Client: The target is an alpha/beta hydrolase from Actinomycetes, possibly just one domain: MSWDVYIMRVPQDVEEVEDIPGGWEPPSLGMVGEVREVLVEQLPGIVFDNDGRGEYDGPGFRIGIPLPGNDSEEVEMVALFVHGGGDAAGAALAVTEALGARAIETGNGGWLTAETAAEAFNAWQTYRDRVVRGDEVTDTTEST

The starting nanobody is: EVQLVESGGGLVQAGGSLRLSCVASGIDVGGAMLAWYRQPPGNERDWVATIVLVFLKYADSVKGRFTVSRDNAKNTLYLQMNSLEPEDTATYYCWDYDNIIWGQGTLVTVSS

The two are predicted to dock like this:
């Protein structure tokens, strides 16, 4: 189970994530090579496999980042697949900001912002921990 | 455990249509970042399309002919292929970007 962050250029006048039109195509974030340089700068120690996928081991978390292998390809979206805990929300914000973009996070389904990111990630971690351990699902207080 | 199972491949004449299915288990198709790829005989896998949230992207070679959709109740991803040409002959694969997993593939053969 991952906390997902989808980074793309969405106009600032789109107030709610739900207001994004169906079929809308985000403009380019840049070429793969340019995006990779941002990732290396913001996530020191990130490694890329032969297919271009990035993997980052942070303090208490990991981030998987699919990217095309061809440096000259245009990138319209960067996905962060976050696992673990720690300050992963801070890392996601830093990458989003360095790409000059906005991000949607899948915990609450809203915009990733400095004001909400830690709460959204903490809420997702709490839900994940209850599901993994069975605490909420196996608690008999819910059977009444 | 995540599994992806493709089906719906077969033999079709040029100009025809075919719908492929990818049934997922261990993930929620509605929230996942998923793709279709294809591997023509004797060639590398080529990207066909990606779906995530409300966003869809297609390879230039299939734009206007192929449509990706999903049915969350059946936990299934679809590829509708129209105006098929012999160059579309390939084994088609479903791909999950987060779990790094392929389906087994389904063969599509387009005859002239």
């Amino acid at each position: 189970m991952s906390w997902d962050v989808y980074i793309m250029r969405v106009p600032q006048d789109v107030e709610e994530v739900e207001d994004i039109p169906g079929g809308w195509e985000p403009p380019s974030l840049g070429m793969v090579g340019e995006v990779r340089e941002v990732l290396v700068e913001q996530l020191p120690g990130i490694v890329f496999d032969n297919d271009g996928r990035g993997e980052y081991d942070g303090p208490g978390f990991r981030i998987g980042i699919p990217l095309p292998g061809n440096d000259s390809e245009e990138v319209e979206m960067v996905a962060l697949f976050v696992h673990g805990g720690g300050d992963a929300a801070g890392a996601a914000l830093a990458v989003t900001e360095a790409l000059g973009a906005r991000a949607i996070e899948t915990g609450n389904g809203g915009w990733l912002t400095a004001e909400t990111a830690a709460e959204a990630f903490n809420a997702w971690q709490t839900y994940r921990d209850r599901v993994v351990r069975g605490d909420e699902v196996t608690d008999t207080t819910e059977s009444t | 455990e995540v599994q992806l199972v493709e089906s719906g491949g077969g033999l079709v004449q040029a100009g025809g249509s075919l719908r492929l299915s990818c049934v997922a288990s261990g993930i929620d198709v509605g929230g996942a970042m998923l793709a279709w790829y294809r591997q023509p005989p004797g060639n590398e896998r080529d990207w066909v399309a990606t779906i995530v949230l409300v966003f869809l992207k297609y390879a230039d070679s299939v734009k206007g002919r192929f449509t990706v959709s999903r049915d969350n109740a059946k936990n299934t991803l679809y590829l509708q292929m129209n105006s098929l040409e012999p160059e579309d002959t390939a084994t088609y694969y479903c791909w999950d970007y987060d779990n790094i997993i392929w389906g087994q593939g389904t063969l599509v053969t387009v005859s002239s």

How does it sit?

Consultant: Every structure and outcome here is a computational prediction, untested by experiment. Numbering runs sequentially along each chain.

The nanobody lies across the target's strands and neighboring loops. In CDR1, M33 rests on target Y6 and F81. In CDR2, V52 and L53 also meet Y6, F55 lies against a largely nonpolar patch, and K57 forms a salt bridge with target E76. In CDR3, Y97, D98 and I100 gather around target R53, with D98 also reaching target S2 and H83.

Client: The first variant has F55→Y and D98→E. F55 touches target M8, I20, W24, P26 and M77, while D98 hydrogen-bonds to S2, H83 and the R53 backbone. What happens?

Consultant: Predicted binding is improved, and this becomes the parent sequence. Y55 gives up target I20 and W24 but hydrogen-bonds to E76, plausibly through its added hydroxyl. The longer E98 loses its bonds to target H83 and R53, but packs against S2 and bonds to its backbone. Either substitution could be responsible.

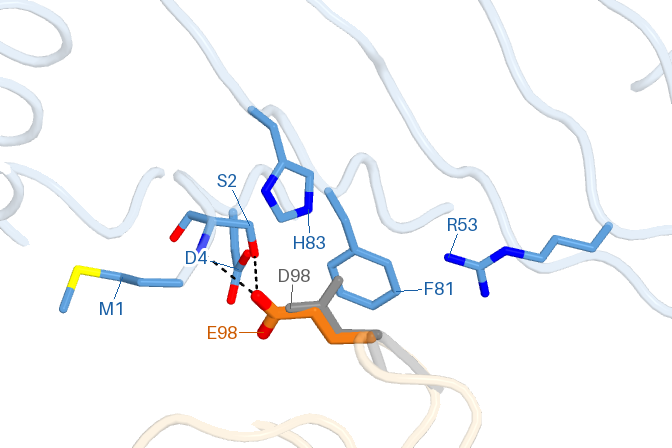
D98→E near target S2, R53 and H83, with the old side chain gray, the new orange and target residues blue. These views use one predicted model apiece and draw its polar contacts as dashes; the text goes by what most predictions agree on, which may be fewer bonds.

Client: What about L53→M with E98→Y? L53 sits against target Y6 and I104, and E98 against S2 and F81.

Consultant: The modelled interaction gets much weaker, with no reliable pose from which to read contacts. A bulky ring may not suit the polar site at target S2, or flexible methionine may fit less snugly than leucine.

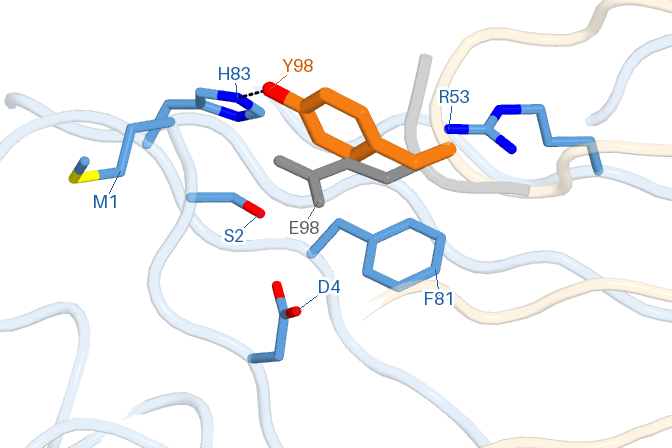
E98→Y with target S2, D4, F81 and H83.

Client: Suppose E98→Y comes with Y97→W instead. Y97 rests on target P66 and F81 and has a backbone hydrogen bond with R53.

Consultant: Predicted affinity is far lower, and the nanobody's placement is uncertain. The recurrence of tyrosine at 98 casts suspicion on it, though enlarging both neighbors could also crowd target F81.

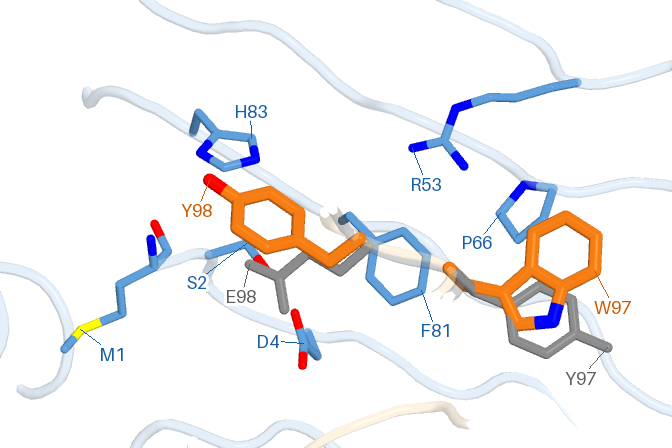
Y97→W and E98→Y overlaid on the parent's pose, near target R53, P66 and F81.

Client: Next is V52→T, Y55→F, Y97→W and E98→D. V52 touches target Y6, Y55 bonds to E76, and Y97 and E98 flank F81.

Consultant: Predicted binding is sharply reduced, leaving no dependable pose. The starting design accommodates F55 and D98, so the likelier causes are polar threonine against target Y6 or the larger ring at 97.

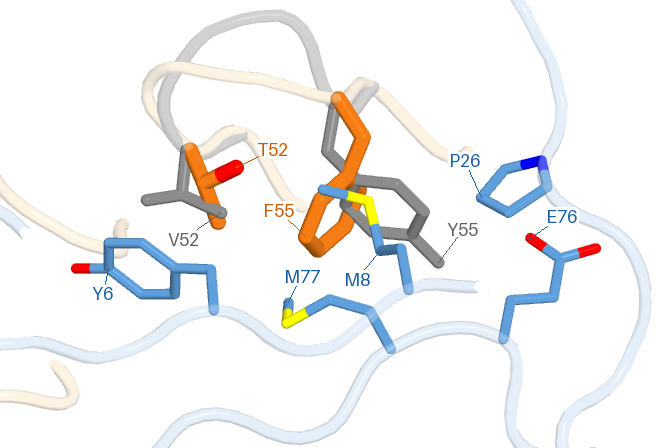
V52→T and Y55→F overlaid on the parent's pose, near target Y6, E76 and M77.

Client: And L53→F with Y55→H? The leucine meets target Y6 and I104, and the tyrosine spans M8, P26, E76 and M77.

Consultant: The modelled interaction weakens greatly, and no binding position emerges clearly. Phenylalanine may be too broad for leucine's place, while histidine offers the patch less nonpolar surface.

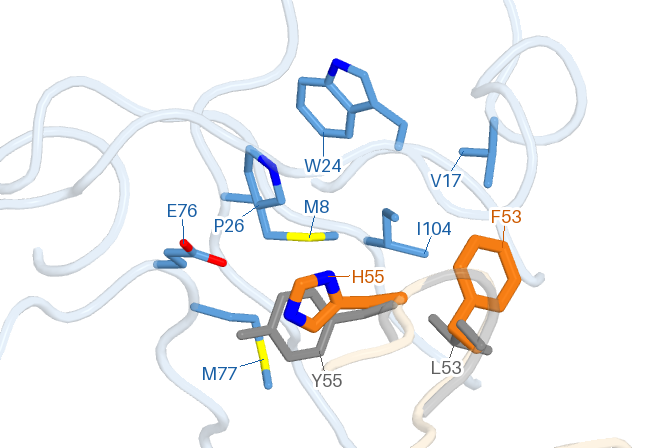
L53→F and Y55→H among target M8, P26, E76, M77 and I104.

Client: How do M33→A and E98→Q fare? M33 now contacts target Y6, M77 and F81, and E98 bonds to S2, close to the like-charged D4.

Consultant: Predicted affinity falls steeply, without a trustworthy pose. Glutamine should ease repulsion from target D4, but alanine probably leaves a gap in the hydrophobic center. Their effects cannot be separated here.

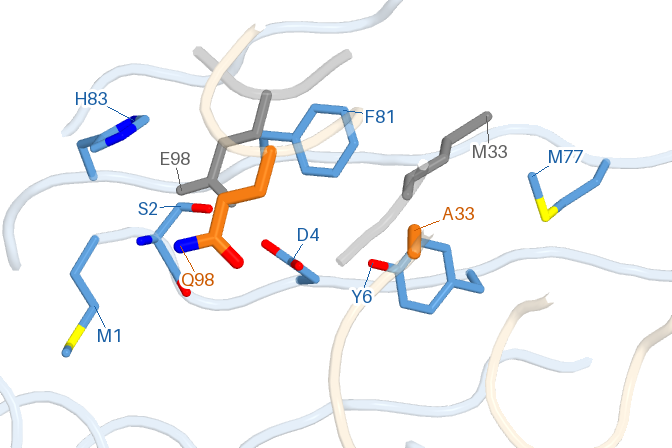
M33→A and E98→Q with target S2, D4, Y6, M77 and F81.

Client: Take L53→N, Y55→F, Y97→R and I100→L. The old residues touch target I104, E76, P66 and R53, respectively, among others.

Consultant: Predicted binding is much reduced, and the arrangement is unresolved. Asparagine and arginine put polar groups where nonpolar packing was, and the arginine might also be repelled by target R53.

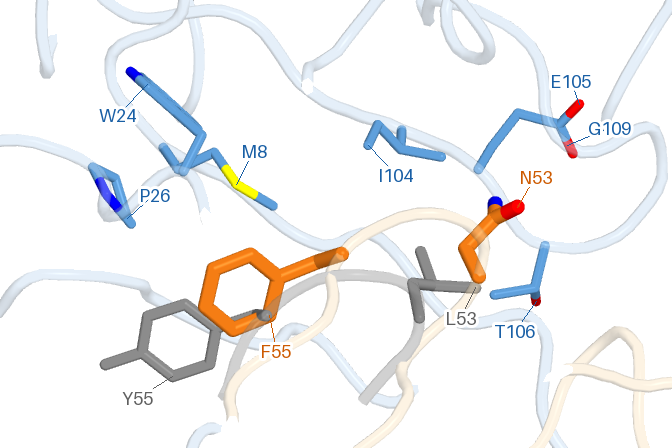
L53→N and Y55→F near target M8, P26 and I104.

Client: What of G31→R and L53→V? G31 only grazes target D4 and Y6, while L53 packs against Y6 and I104.

Consultant: The modelled interaction gets weaker. R31 packs against target T106 and hydrogen-bonds to it, but the shorter V53 keeps only Y6. Losing target I104 may outweigh the new bonds, although the arginine could carry its own cost.

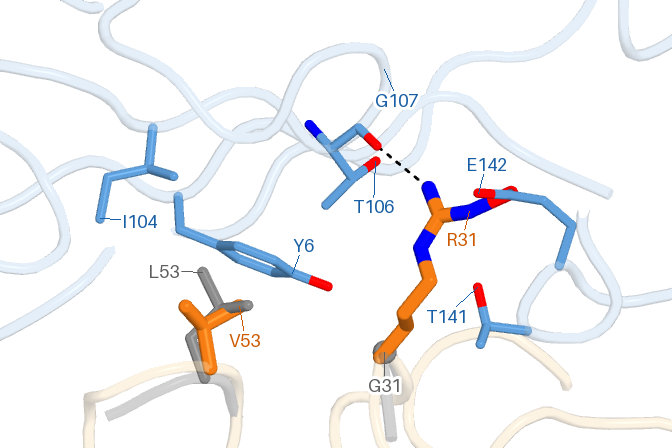
G31→R and L53→V with target Y6, I104 and T106.

Client: Now V52→A and I100→R, where the valine touches target Y6 and the isoleucine lies on R53?

Consultant: Predicted affinity is higher, making this the parent sequence. R100 forms a salt bridge with target D49 and still lies along R53 despite their like charges. A52 retains target Y6, and binder G31 and M33 gain backbone hydrogen bonds with that residue. The salt bridge may help, and the smaller alanine may let CDR1 settle closer, but neither is tested alone.

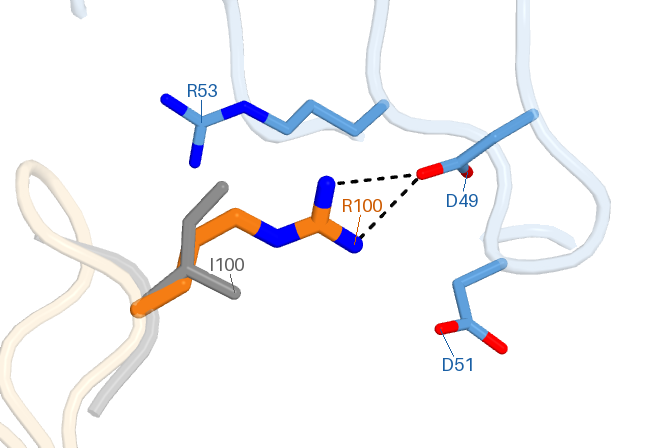
I100→R beside target D49, D51 and R53.

Client: What do D28→S and G30→R do? Neither CDR1 residue has a lasting contact with the target.

Consultant: Predicted binding is essentially unchanged, so the parent stays. Binder K57 picks up packing against target E76, but neither new residue engages the target, which probably explains why the added positive charge matters little.

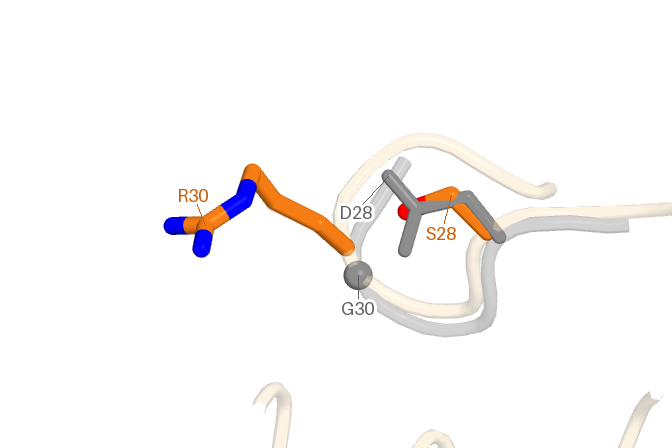
D28→S and G30→R, with no target residue near enough to draw.

Client: Consider G31→T, L53→G, L56→I and E98→D. G31 has its backbone bond to target Y6, L53 meets Y6 and I104, and L56 brushes G23. In this parent, E98 bonds to target S2, H83 and R53.

Consultant: The modelled interaction is far weaker, with no credible pose. Glycine at 53 is my main suspect, since it removes a hydrophobic side chain entirely and loosens the loop, but the other substitutions may contribute.

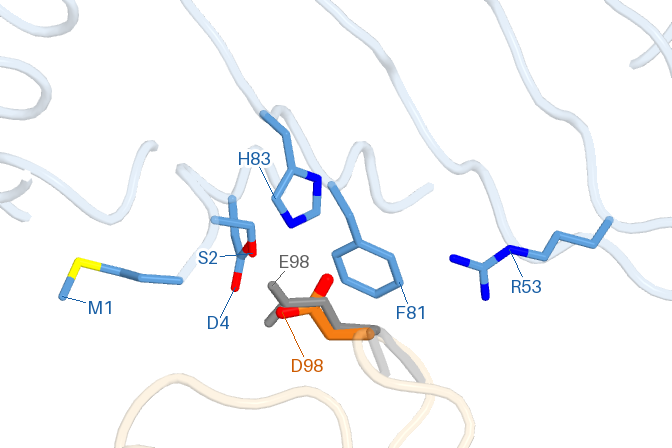
E98→D overlaid on the parent's pose, near target S2, R53 and H83.

Client: What if D28→S and G30→R join G31→T and L56→I? D28 and G30 have no steady partners, G31 bonds to target Y6, and L56 skims G23.

Consultant: Predicted binding is improved, and all four pass into the parent sequence. T31 keeps the backbone bond and adds packing against target T106. S28 and R30 only graze the target's tail, at E142 to T144, and I56 has no steady contact. Since the first pair makes little difference by itself, T31 is the most plausible contributor, though it is not isolated.

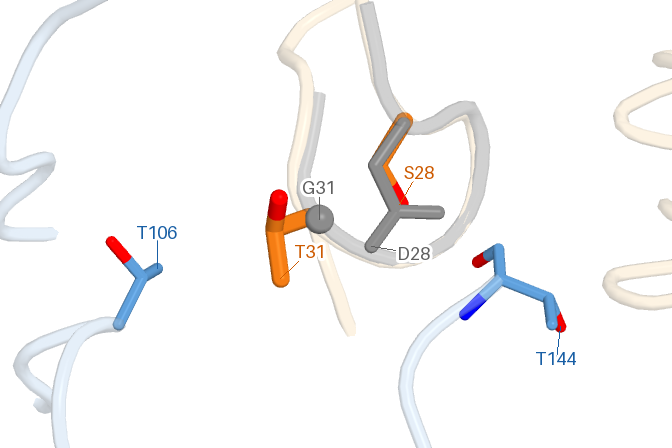
G31→T and D28→S with target T106 and T144.

Client: Then R30→S, M33→F, L53→Y and R100→D? R30 brushes the target's tail, M33 and L53 surround Y6, and R100 pairs with D49.

Consultant: Predicted affinity is much lower. F33 adds target A79 and Y53 adds G109, but S30 and D100 have no steady partners. Elsewhere, binder V54 loses target I20, Y97 loses F81, and E98 no longer packs on S2. The larger rings may displace their neighbors, and aspartate cannot replace the salt bridge to an acidic partner.

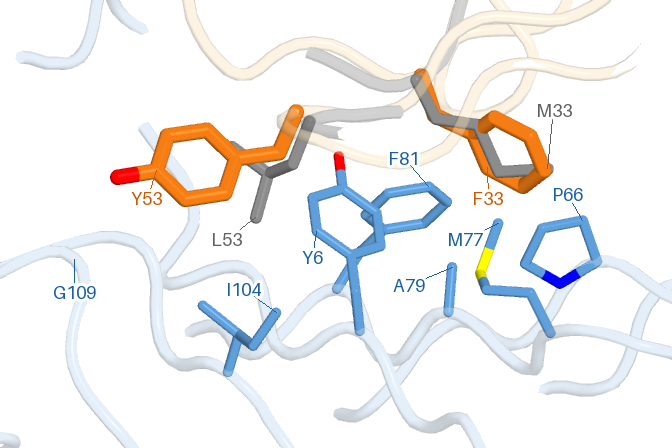
M33→F and L53→Y among target Y6, A79, F81, I104 and G109.

Client: How about S28→D, T31→I, A52→V and E98→D? S28 grazes target T144, T31 touches Y6 and T106, A52 meets Y6, and E98 packs on S2 and F81.

Consultant: Predicted binding is reduced. I31 keeps threonine's contacts, V52 adds target M77, and D28 loses the light touch on T144. D98 retains its hydrogen bonds but stops packing against target S2. That shorter reach may matter, but such small contact changes do not clearly explain the result.

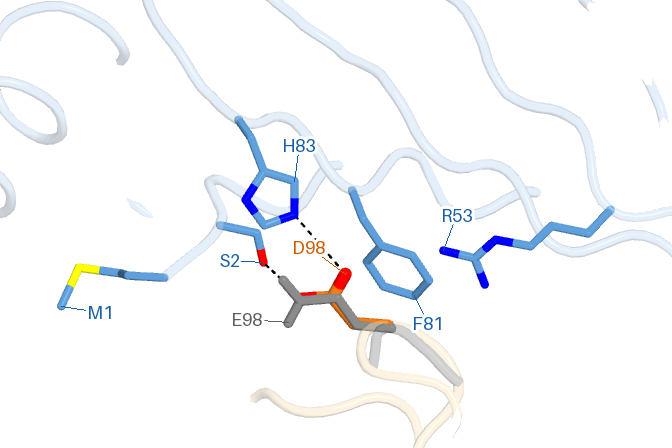
E98→D with target S2, R53, F81 and H83.

Client: And Y55→R with R100→Y? Y55 covers target M8, P26, E76 and M77, and R100 bridges to D49.

Consultant: The modelled interaction gets considerably weaker. R55 forms a salt bridge with target E76 and keeps P26, but loses M8 and M77. Y100 hydrogen-bonds to target R53 but gives up D49, and binder M33 loses target P66. The new polar contacts apparently cannot repay the lost ring packing and the D49 pairing.

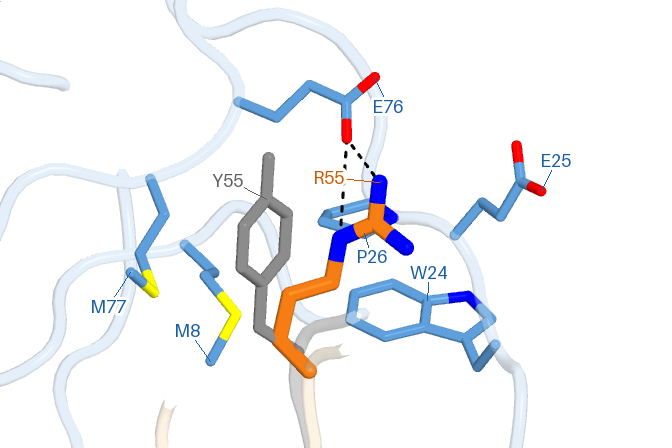
Y55→R near target M8, P26, E76 and M77.

Client: What happens with M33→V, V54→M, Y55→W and R100→Y? M33 packs around target Y6 and F81, V54 on I20, and Y55 on the M8 patch, while R100 pairs with D49.

Consultant: Predicted affinity drops a long way, and the pose cannot be pinned down. Valine may underfill the center while the larger residues crowd CDR2, and tyrosine cannot form the salt bridge with target D49.

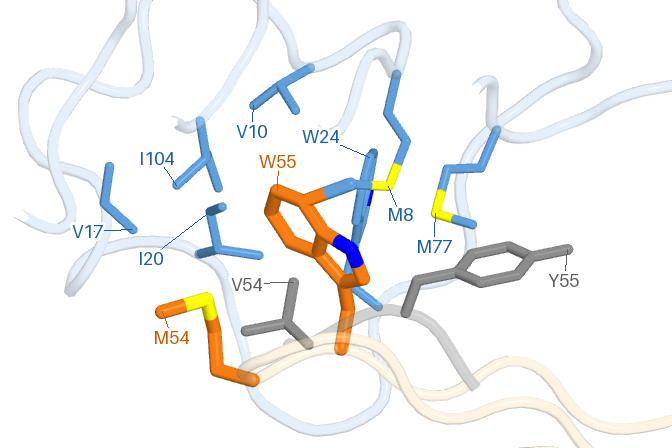
V54→M and Y55→W near target M8, I20, W24 and M77.

Client: Which design is best overall?

Consultant: The one carrying D28→S, G30→R, G31→T, V52→A, F55→Y, L56→I, D98→E and I100→R. Its predicted binding is greatly improved over the start, and its interface is modelled with confidence: EVQLVESGGGLVQAGGSLRLSCVASGISVRTAMLAWYRQPPGNERDWVATIALVYIKYADSVKGRFTVSRDNAKNTLYLQMNSLEPEDTATYYCWDYENRIWGQGTLVTVSS

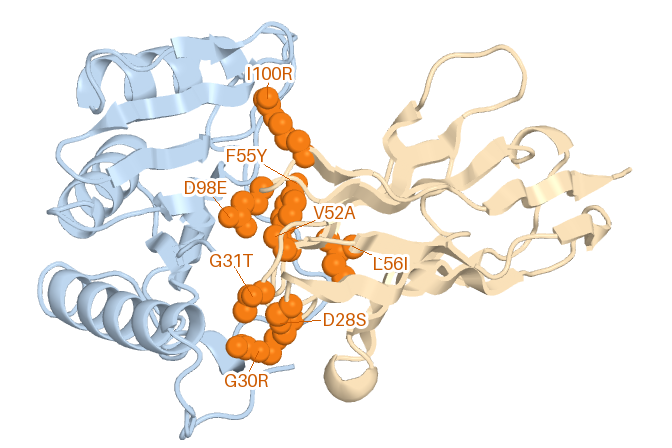
The final complex, with the target pale blue, the binder pale orange and side chains that differ from the start as orange spheres.

Client: So what does this target want from a binder?

Consultant: The predictions favor a closely fitted hydrophobic center on target Y6, M77, F81 and I104, supplied by binder M33, L53 and Y97, with a small alanine at 52. Binder T31 adds packing on target T106 and, like M33, a backbone bond to Y6.

Around that center, they favor tyrosine at 55 to cover target M8, P26 and M77 while bonding to E76, glutamate at 98 to reach S2 and H83, and arginine at 100 to pair with D49. Binder V54 covers target I20, and K57 and framework K63 form salt bridges with target E76 and E25. Positions 28, 30 and 56 contribute little direct contact.

The predictions argue against resizing the side chains at 33, 53 or 97, putting a bulky ring at 98, or trading away the tyrosine at 55 or the arginine at 100. Because substitutions always come in groups here, each individual preference remains an inference.